Nanobody substitutions against a Paenibacillus DUF2642 domain-containing protein

The starting design is a 115-residue nanobody with no reliably predicted position on its target, a DUF2642 domain-containing protein from Paenibacillus (possibly a single domain of it). All structures and binding effects described here, however believable, are computed rather than measured.

Target sequence: MRSFLKPSRMTLMERLALHVKKDIALEAKDFSSEPGVLQKVGLHFIKVEEQYFIPGSLQEIVLLGTPPKHTGSNVVVRSTYRGNITGKILRTGTDFVELLIPTTEEDERDWVLIPYINVISIEKS

Starting design: QLQLVESGGGLVQAGGSMRLSCAASRNIIYRYVGWHRQAPGKQRELVAKIGDEETEYADSVKGRFTISRDNTKNTVYLQMNSLKVEDTAVYYCAARVASLSPEYWGQGTQVTVSS

In silico complex, binder last:
Amino acid sequence: MRSFLKPSRMTLMERLALHVKKDIALEAKDFSSEPGVLQKVGLHFIKVEEQYFIPGSLQEIVLLGTPPKHTGSNVVVRSTYRGNITGKILRTGTDFVELLIPTTEEDERDWVLIPYINVISIEKS
Amino acid sequence: QLQLVESGGGLVQAGGSMRLSCAASRNIIYRYVGWHRQAPGKQRELVAKIGDEETEYADSVKGRFTISRDNTKNTVYLQMNSLKVEDTAVYYCAARVASLSPEYWGQGTQVTVSS
């Protein structure tokens, strides 16, 4: 029996390393970055353009590009920063959840990584 | 910084065709891109928009205008056919890369349709 959570041993930093040289956007309280190229992933910091960020302290990281076509179950993620998030789960790493989040605008989907410090619960919907 | 650059505008006779391009300064796939226009003395209005799988058009351009996207070139096009004098305006593209991101706007390109 497989968990709907799609567990992975990957850390947030390891997941970000797979997106190096691609664009991301960062969200935190009272801060939204411009889209920028993920240049490097270090032990504790990522370099986006010419700035360094601590990913685990962000609210979410938006992966820009073509999201994967194959997705998991519909879930509701109760977050600390924007309430309940309905989307399709792609994986749960050791310290993050990866989601495809439909928006109310234009049939868009956000491809995001959310650190667990900003996640209260995940439930199948 | 992310910039949007419109091109392809100019002078065209009524009944003619023209294609506008909106190119991003970065190689980013846009999830939402819209074309807007503003005629002299009028409010800016949405002309067409494209998302993942859907397109929408203003009633005034349905059947004449087609929005399309080339993700390999990070460019969105507006094909304008059967142009009318009423289509004369500055055309702007606008994009949003994620739902929490601000909307980005180009500088505009003039389209003038002569009778």

Residues are numbered sequentially along each chain, without an antibody numbering scheme. Every substitution is made in the binder, on the best design so far, called the parent sequence.

Q: Ile29 in CDR1 and Gly51 in CDR2 have no dependable contacts at the start. What do Ile29→Ser and Gly51→Arg do together?

A: The ranking is about the same, so the parent sequence stays. Trading a hydrophobic side chain for a hydroxyl and adding a positive charge leaves the binder's placement uncertain.

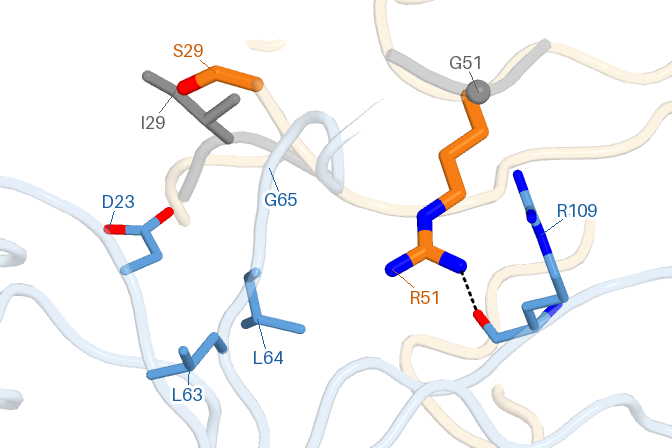
Ile29→Ser and Gly51→Arg near target Asp23, Leu64 and Arg109, with the old binder overlaid on the new pose, old side chains gray, new ones orange and target residues blue. The close-ups each come from a single predicted structure, whose polar contacts are dashed; the text follows the consensus of the predictions, so the two can differ.

Q: Ala98 in CDR3 likewise has no assignable partner. How does Ala98→Asn fare?

A: It ranks worse and is dropped. With the pose still unsettled, no contact explains the cost of this polar amide.

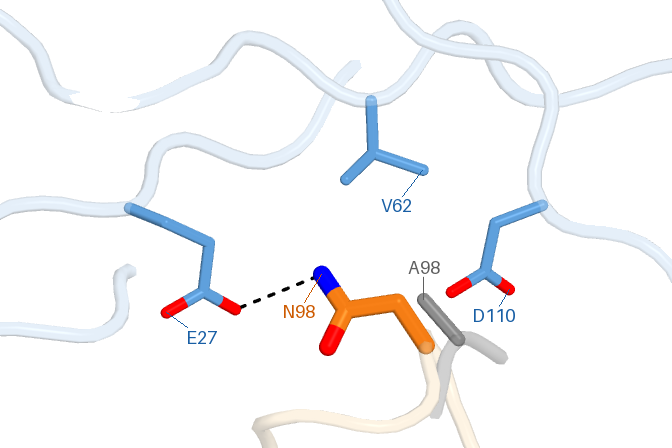
Ala98→Asn beside target Glu27, Val62 and Asp110.

Q: Glu54→Ser removes a negative charge from CDR2, where contacts are also undefined. What follows?

A: The modelled interaction gets stronger, and Ser54 enters the parent sequence. The binder now has a defined pose, with Ser54 lying against target Asp107 and making backbone and side-chain hydrogen bonds to it. Glutamate was probably repelled by this acidic loop, whereas a hydroxyl can donate a bond to it.

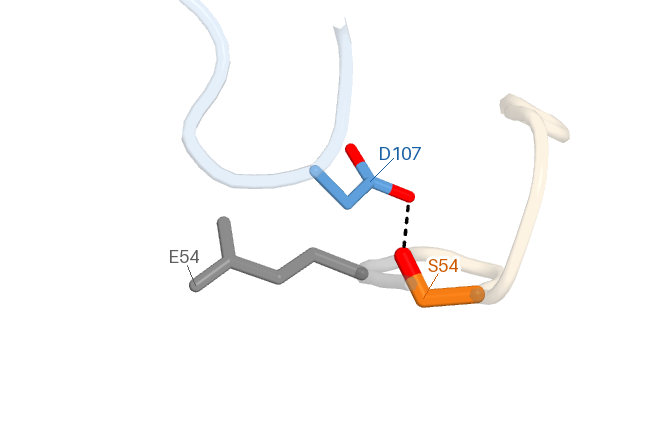
Glu54→Ser beside target Asp107.

Q: Binder Ala98 now rests on target Val62. What is the effect of Ala98→Leu?

A: The design ranks far worse, and alanine stays. The pose becomes unreliable, perhaps because a branched hydrocarbon fits poorly against this strand surface.

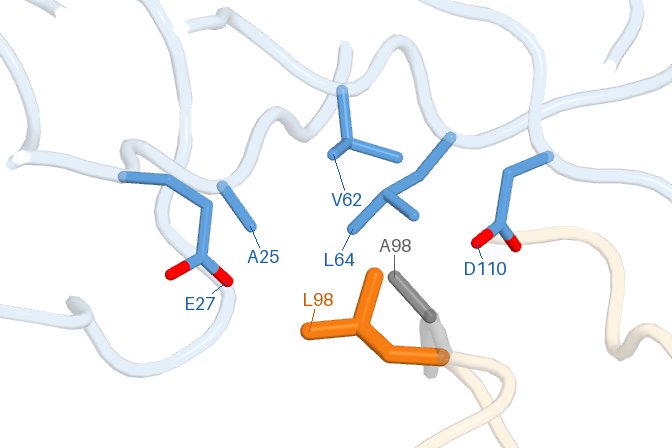
Ala98→Leu among target Ala25, Glu27, Val62 and Leu64.

Q: Binder Ser54 bonds to target Asp107, and binder Ala98 touches target Val62. How does Ser54→Asn with Ala98→Arg compare?

A: It comes out roughly level and is not kept. Asn54 retains the backbone bond to target Asp107 but not the side-chain bond. Arg98 lies along target Ala25 and Val62, forms a salt bridge with Glu27 and bonds to the Ser33 backbone. Elsewhere, binder Arg96 and Tyr104 gain polar contacts while Leu2 and Leu100 lose contacts. Gains and losses may cancel, and arginine's flexibility and charge may offset its bulk.

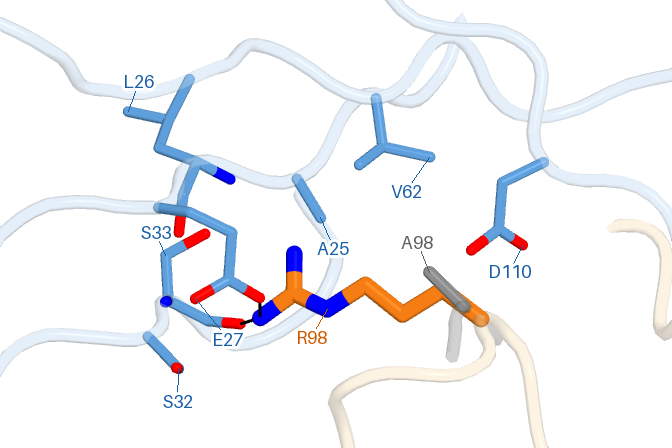
Ala98→Arg with target Ala25, Glu27, Ser33 and Val62.

Q: Tyr30 in CDR1 leans on target Leu64. What happens with Tyr30→Ala?

A: Little changes in the ranking, and the parent sequence stands. Ala30 makes no lasting contact, and binder Arg26 and Leu100 come away from target Pro35 and Glu60, respectively. The ring apparently contributes little in this pose.

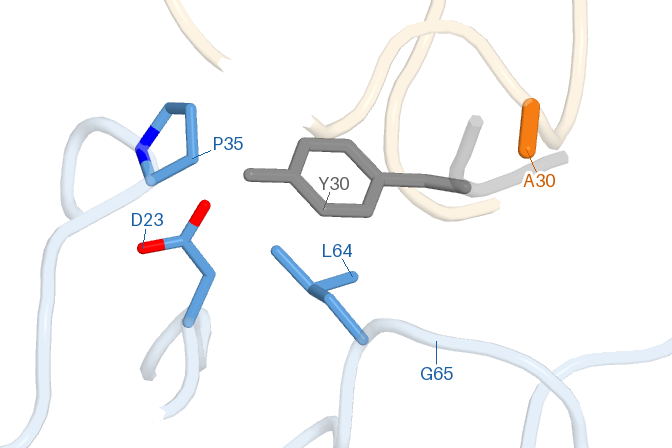
Tyr30→Ala near target Asp23, Pro35 and Leu64.

Q: Lys49 in CDR2 lies against target Glu105 and forms a salt bridge with it. Where does Lys49→Leu rank?

A: It is inferior by the score, so lysine remains. The binder can no longer be placed with confidence. Leucine offers hydrocarbon but no charge, which suggests that the ion pair helps anchor the binder.

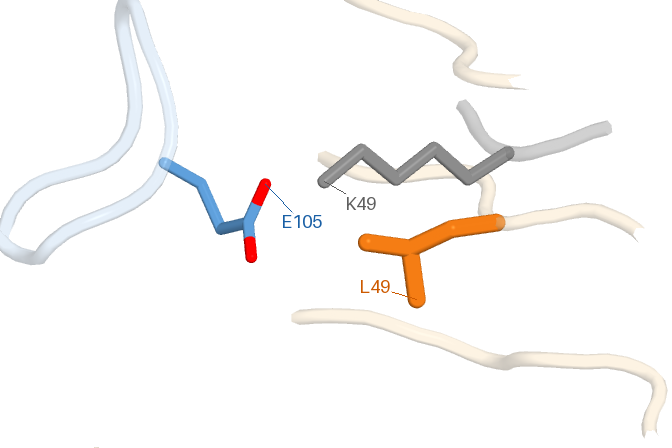
Lys49→Leu beside target Glu105.

Q: Tyr104 in CDR3 sits against target Glu34. What does Tyr104→Gly do?

A: The modelled interface deteriorates sharply, and the substitution is discarded. No dependable pose survives. Glycine removes the ring and loosens the backbone, and either effect could unsettle CDR3.

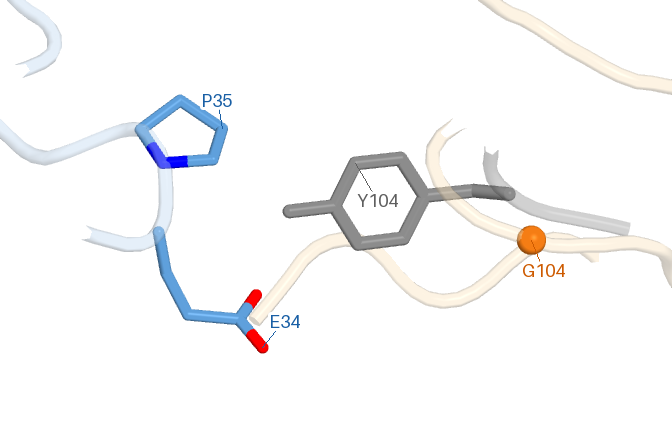
Tyr104→Gly near target Glu34 and Pro35, with the variant overlaid on the earlier pose.

Q: Arg26 in CDR1 touches target Pro35 and forms a salt bridge with target Glu49. How does Arg26→Asn turn out?

A: It is computed to be unfavorable, and arginine stays. The placement again becomes uncertain, plausibly because a short, neutral amide lacks the reach and charge to engage the target's carboxylates.

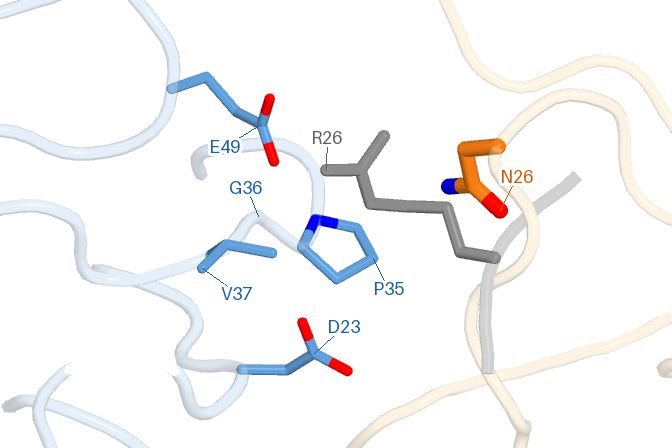
Arg26→Asn near target Pro35 and Glu49.

Q: Arg31 in CDR1 bonds to the backbone of target Leu63 and pairs with target Asp110, while Glu56 in CDR2 sits close to target Glu105. What comes of Arg31→Tyr with Glu56→Asn?

A: The pair ranks better, and both are carried forward. The pose shifts: Tyr31 hydrogen-bonds to target Glu34 and rests on Pro35, while Asn56 only grazes target Asp107. Binder Arg26 and Lys49 gain salt bridges to target Glu34 and Glu108, respectively, though the binder's first two residues lose hold of Glu34. Relief of repulsion between the glutamates may help, as may the new ring contacts, but this trial cannot separate them.

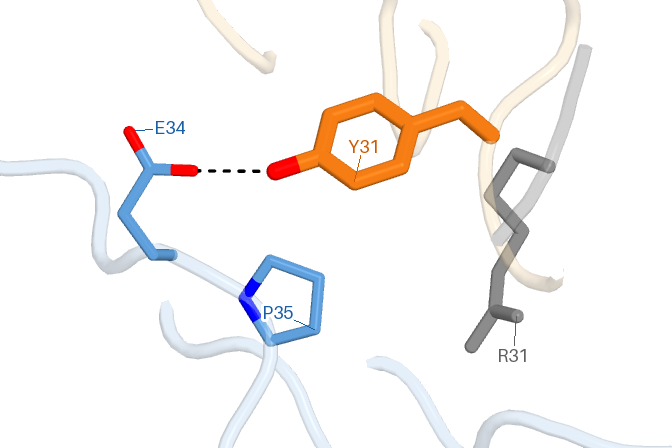
Arg31→Tyr with target Glu34 and Pro35, the old binder overlaid on the new pose.

Q: Tyr32 in CDR1 contacts target Glu108 and bonds to the Arg109 backbone, and Asp52 in CDR2 just brushes target Thr66. What is the result of Tyr32→Trp with Asp52→Gln?

A: The modelled interface improves, giving a new parent sequence. Trp32 stays on target Glu108 without the Arg109 bond, and Gln52 settles against target Gly65. Binder Tyr30 also reaches target Pro35, and binder Glu53 bonds to target Thr66. Shedding a negative charge near an acidic surface is one possible cause, and the broader ring is another.

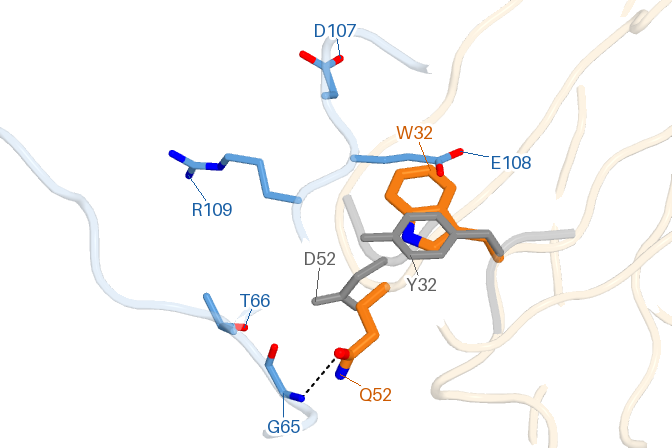
Tyr32→Trp and Asp52→Gln with target Gly65, Thr66, Glu108 and Arg109.

Q: Pro102 in CDR3 lies against target Ser32. How does Pro102→Lys compare?

A: It is superior by the score and is kept. Lys102 makes a backbone hydrogen bond to target Ser32. Backbone bonds also form from binder Leu2 to target Glu34 and from binder Gln52 and Glu53 to target Glu108, while some other hydrogen bonds disappear. Lysine forms no salt bridge here, so the benefit may come from a freer backbone with the amide hydrogen that proline lacks.

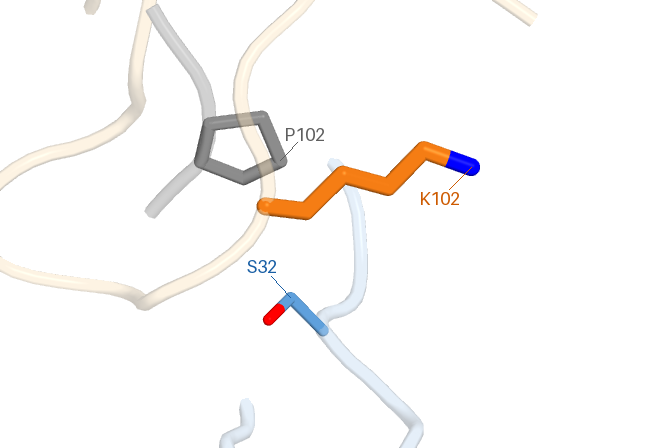
Pro102→Lys beside target Ser32.

Q: In CDR3, Ala98 touches target Val62, and Ser101 hydrogen-bonds to target Glu27 and Ser32. What do Ala98→Leu and Ser101→Arg do together?

A: The modelled interaction gets much weaker, and neither is kept. Arg101 forms a salt bridge with target Glu27, but the pose shifts and Leu98 meets target Asp110 instead of Val62. Binder Leu2 and Ser54 lose their bonds to target Glu34 and Glu108, respectively. Leucine is the likelier culprit, given its earlier result alone, although arginine may contribute.

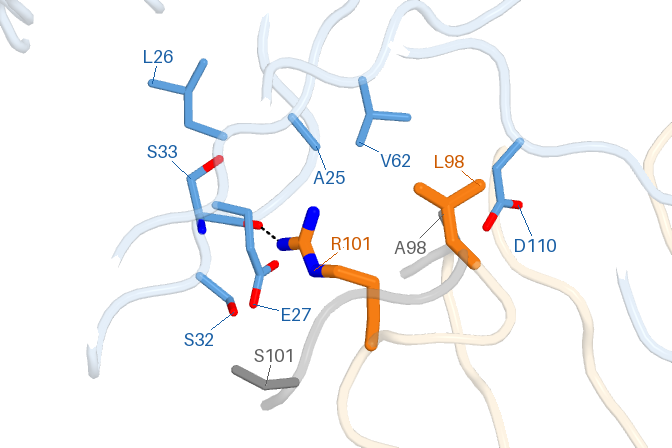
Ala98→Leu and Ser101→Arg among target Glu27, Ser32, Val62 and Asp110.

Q: Binder Tyr30 contacts target Asp23, Pro35 and Leu64, with a hydrogen bond to Asp23, and binder Trp32 lies on target Glu105 and Glu108. How does Tyr30→Phe with Trp32→Arg fare?

A: The combination is computed to be favorable and becomes the parent sequence. Phe30 keeps the same neighbors without the hydrogen bond, while Arg32 touches target Glu108 and forms a salt bridge with Asp110. In CDR3, Val97 gains contact with target Leu64 and Leu100 with target Glu60 and Tyr81, although Ser101 gives up some hydrogen bonding. A positive side chain probably suits this acidic patch, but neither substitution is tested alone.

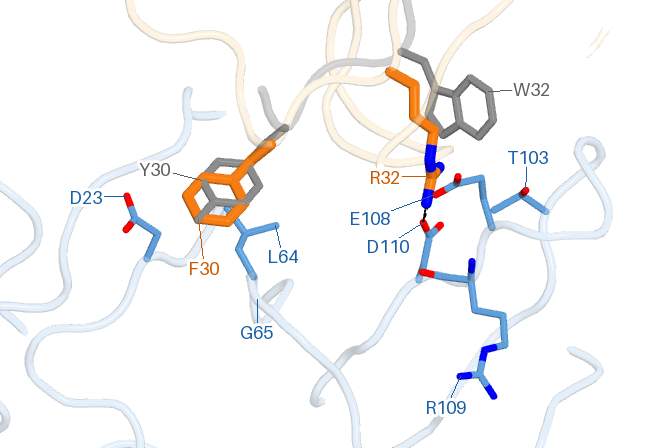
Tyr30→Phe and Trp32→Arg with target Asp23, Leu64, Glu108 and Asp110.

Q: Ser99 in CDR3 makes backbone and side-chain hydrogen bonds to target Asp110. What follows from Ser99→Tyr?

A: The ranking hardly moves, and serine stays. Tyr99 keeps only the backbone bond, and binder Arg26 loses its bond to the backbone of target Pro35. The serine hydroxyl therefore seems dispensable.

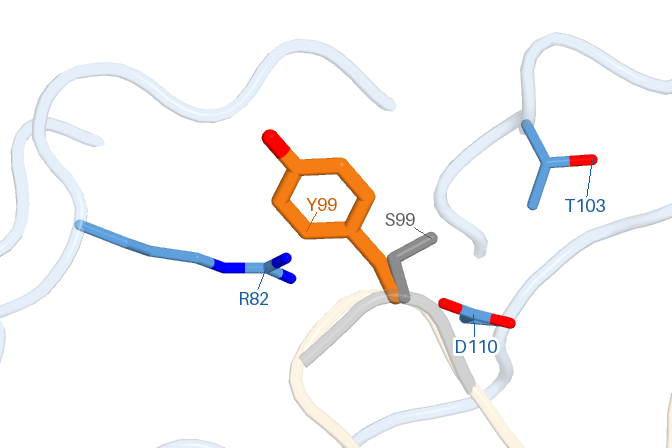
Ser99→Tyr near target Arg82, Thr103 and Asp110.

Q: In CDR2, Gly51 scarcely reaches target Glu108, while Ser54 holds it through backbone and side-chain hydrogen bonds. What happens with Gly51→Phe and Ser54→Ile?

A: This variant ranks worse and is set aside. Phe51 presses on target Glu108, but Ile54 only skims Asp107, and binder residues 52 to 54 all lose their bonds to Glu108. New bonds from binder Lys49 and Asn56 to target Thr104 and Glu105 apparently do not compensate. The added hydrophobic bulk probably disrupts a close polar fit.

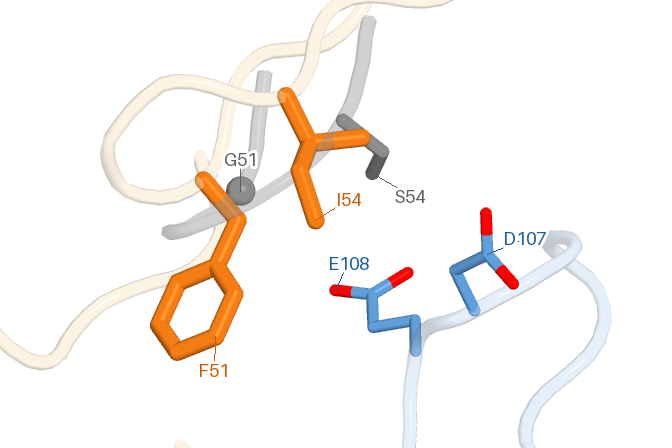
Gly51→Phe and Ser54→Ile beside target Asp107 and Glu108.

Q: Binder Ser99 still bonds to target Asp110. What is the effect of Ser99→Lys?

A: The modelled interface deteriorates, so the parent sequence is unchanged. Lys99 keeps the backbone bond but forms no salt bridge, and binder Tyr104 stops resting on target Glu34. Tyrosine also gave up the side-chain bond, without penalty, so that loss alone is no explanation. Repulsion from nearby target Arg82 is conceivable, but the contacts do not establish it.

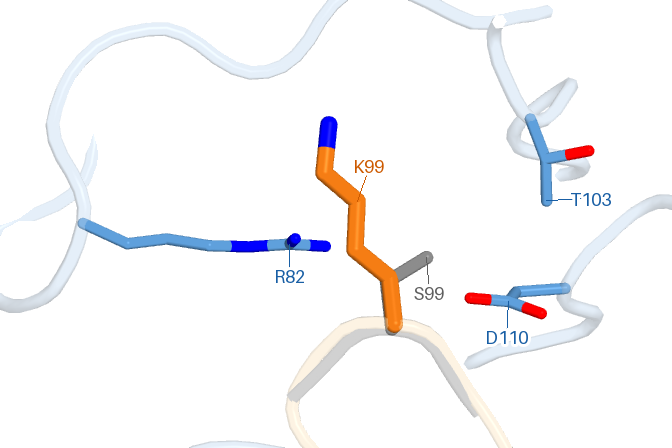
Ser99→Lys near target Arg82, Thr103 and Asp110.

The best design overall carries Tyr30→Phe, Arg31→Tyr, Tyr32→Arg (by way of tryptophan), Asp52→Gln, Glu54→Ser, Glu56→Asn and Pro102→Lys. It ranks far better than the start, and its interface is predicted with confidence.

Final design: QLQLVESGGGLVQAGGSMRLSCAASRNIIFYRVGWHRQAPGKQRELVAKIGQESTNYADSVKGRFTISRDNTKNTVYLQMNSLKVEDTAVYYCAARVASLSKEYWGQGTQVTVSS

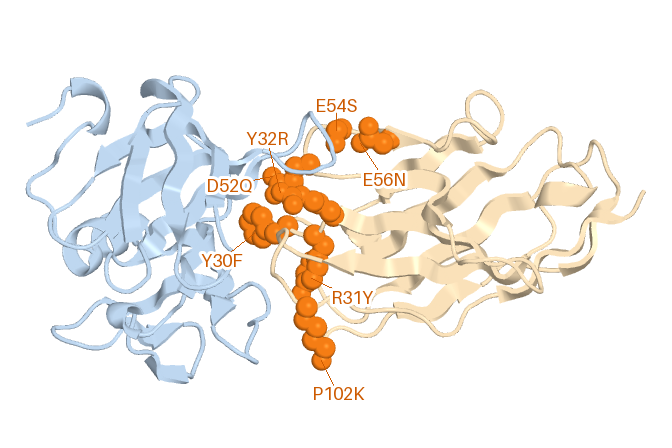
The final complex, with the target pale blue, the binder pale orange and side chains that differ from the start shown as orange spheres.

The predictions favor a binder that meets this target's acidic surface with well-placed positive charges and hydrogen-bond donors. Binder Arg26, Arg32 and Lys49 pair with target Glu34, Asp110 and Glu105, respectively. CDR2 holds target Glu108 through backbone bonds and a small hydroxyl side chain at 54, with neutral amides at 52 and 56. Binder Phe30, Tyr31 and Val97 cover the nonpolar patch formed by target Pro35 and Leu64. In CDR3, the favored arrangement has alanine at 98 against target Val62, leucine at 100 against target Glu60 and Tyr81, lysine rather than proline at 102, and tyrosine at 104 on target Glu34.

The predictions argue against acidic residues facing the target's Glu105 to Glu108 loop, hydrophobic bulk at binder positions 51 and 54 together, leucine or asparagine at 98, and the loss of binder Arg26, Lys49 or Tyr104. Positive charge is not favored everywhere: lysine at 99 ranks worse, and even a new salt bridge may bring no predicted gain when surrounding contacts are lost.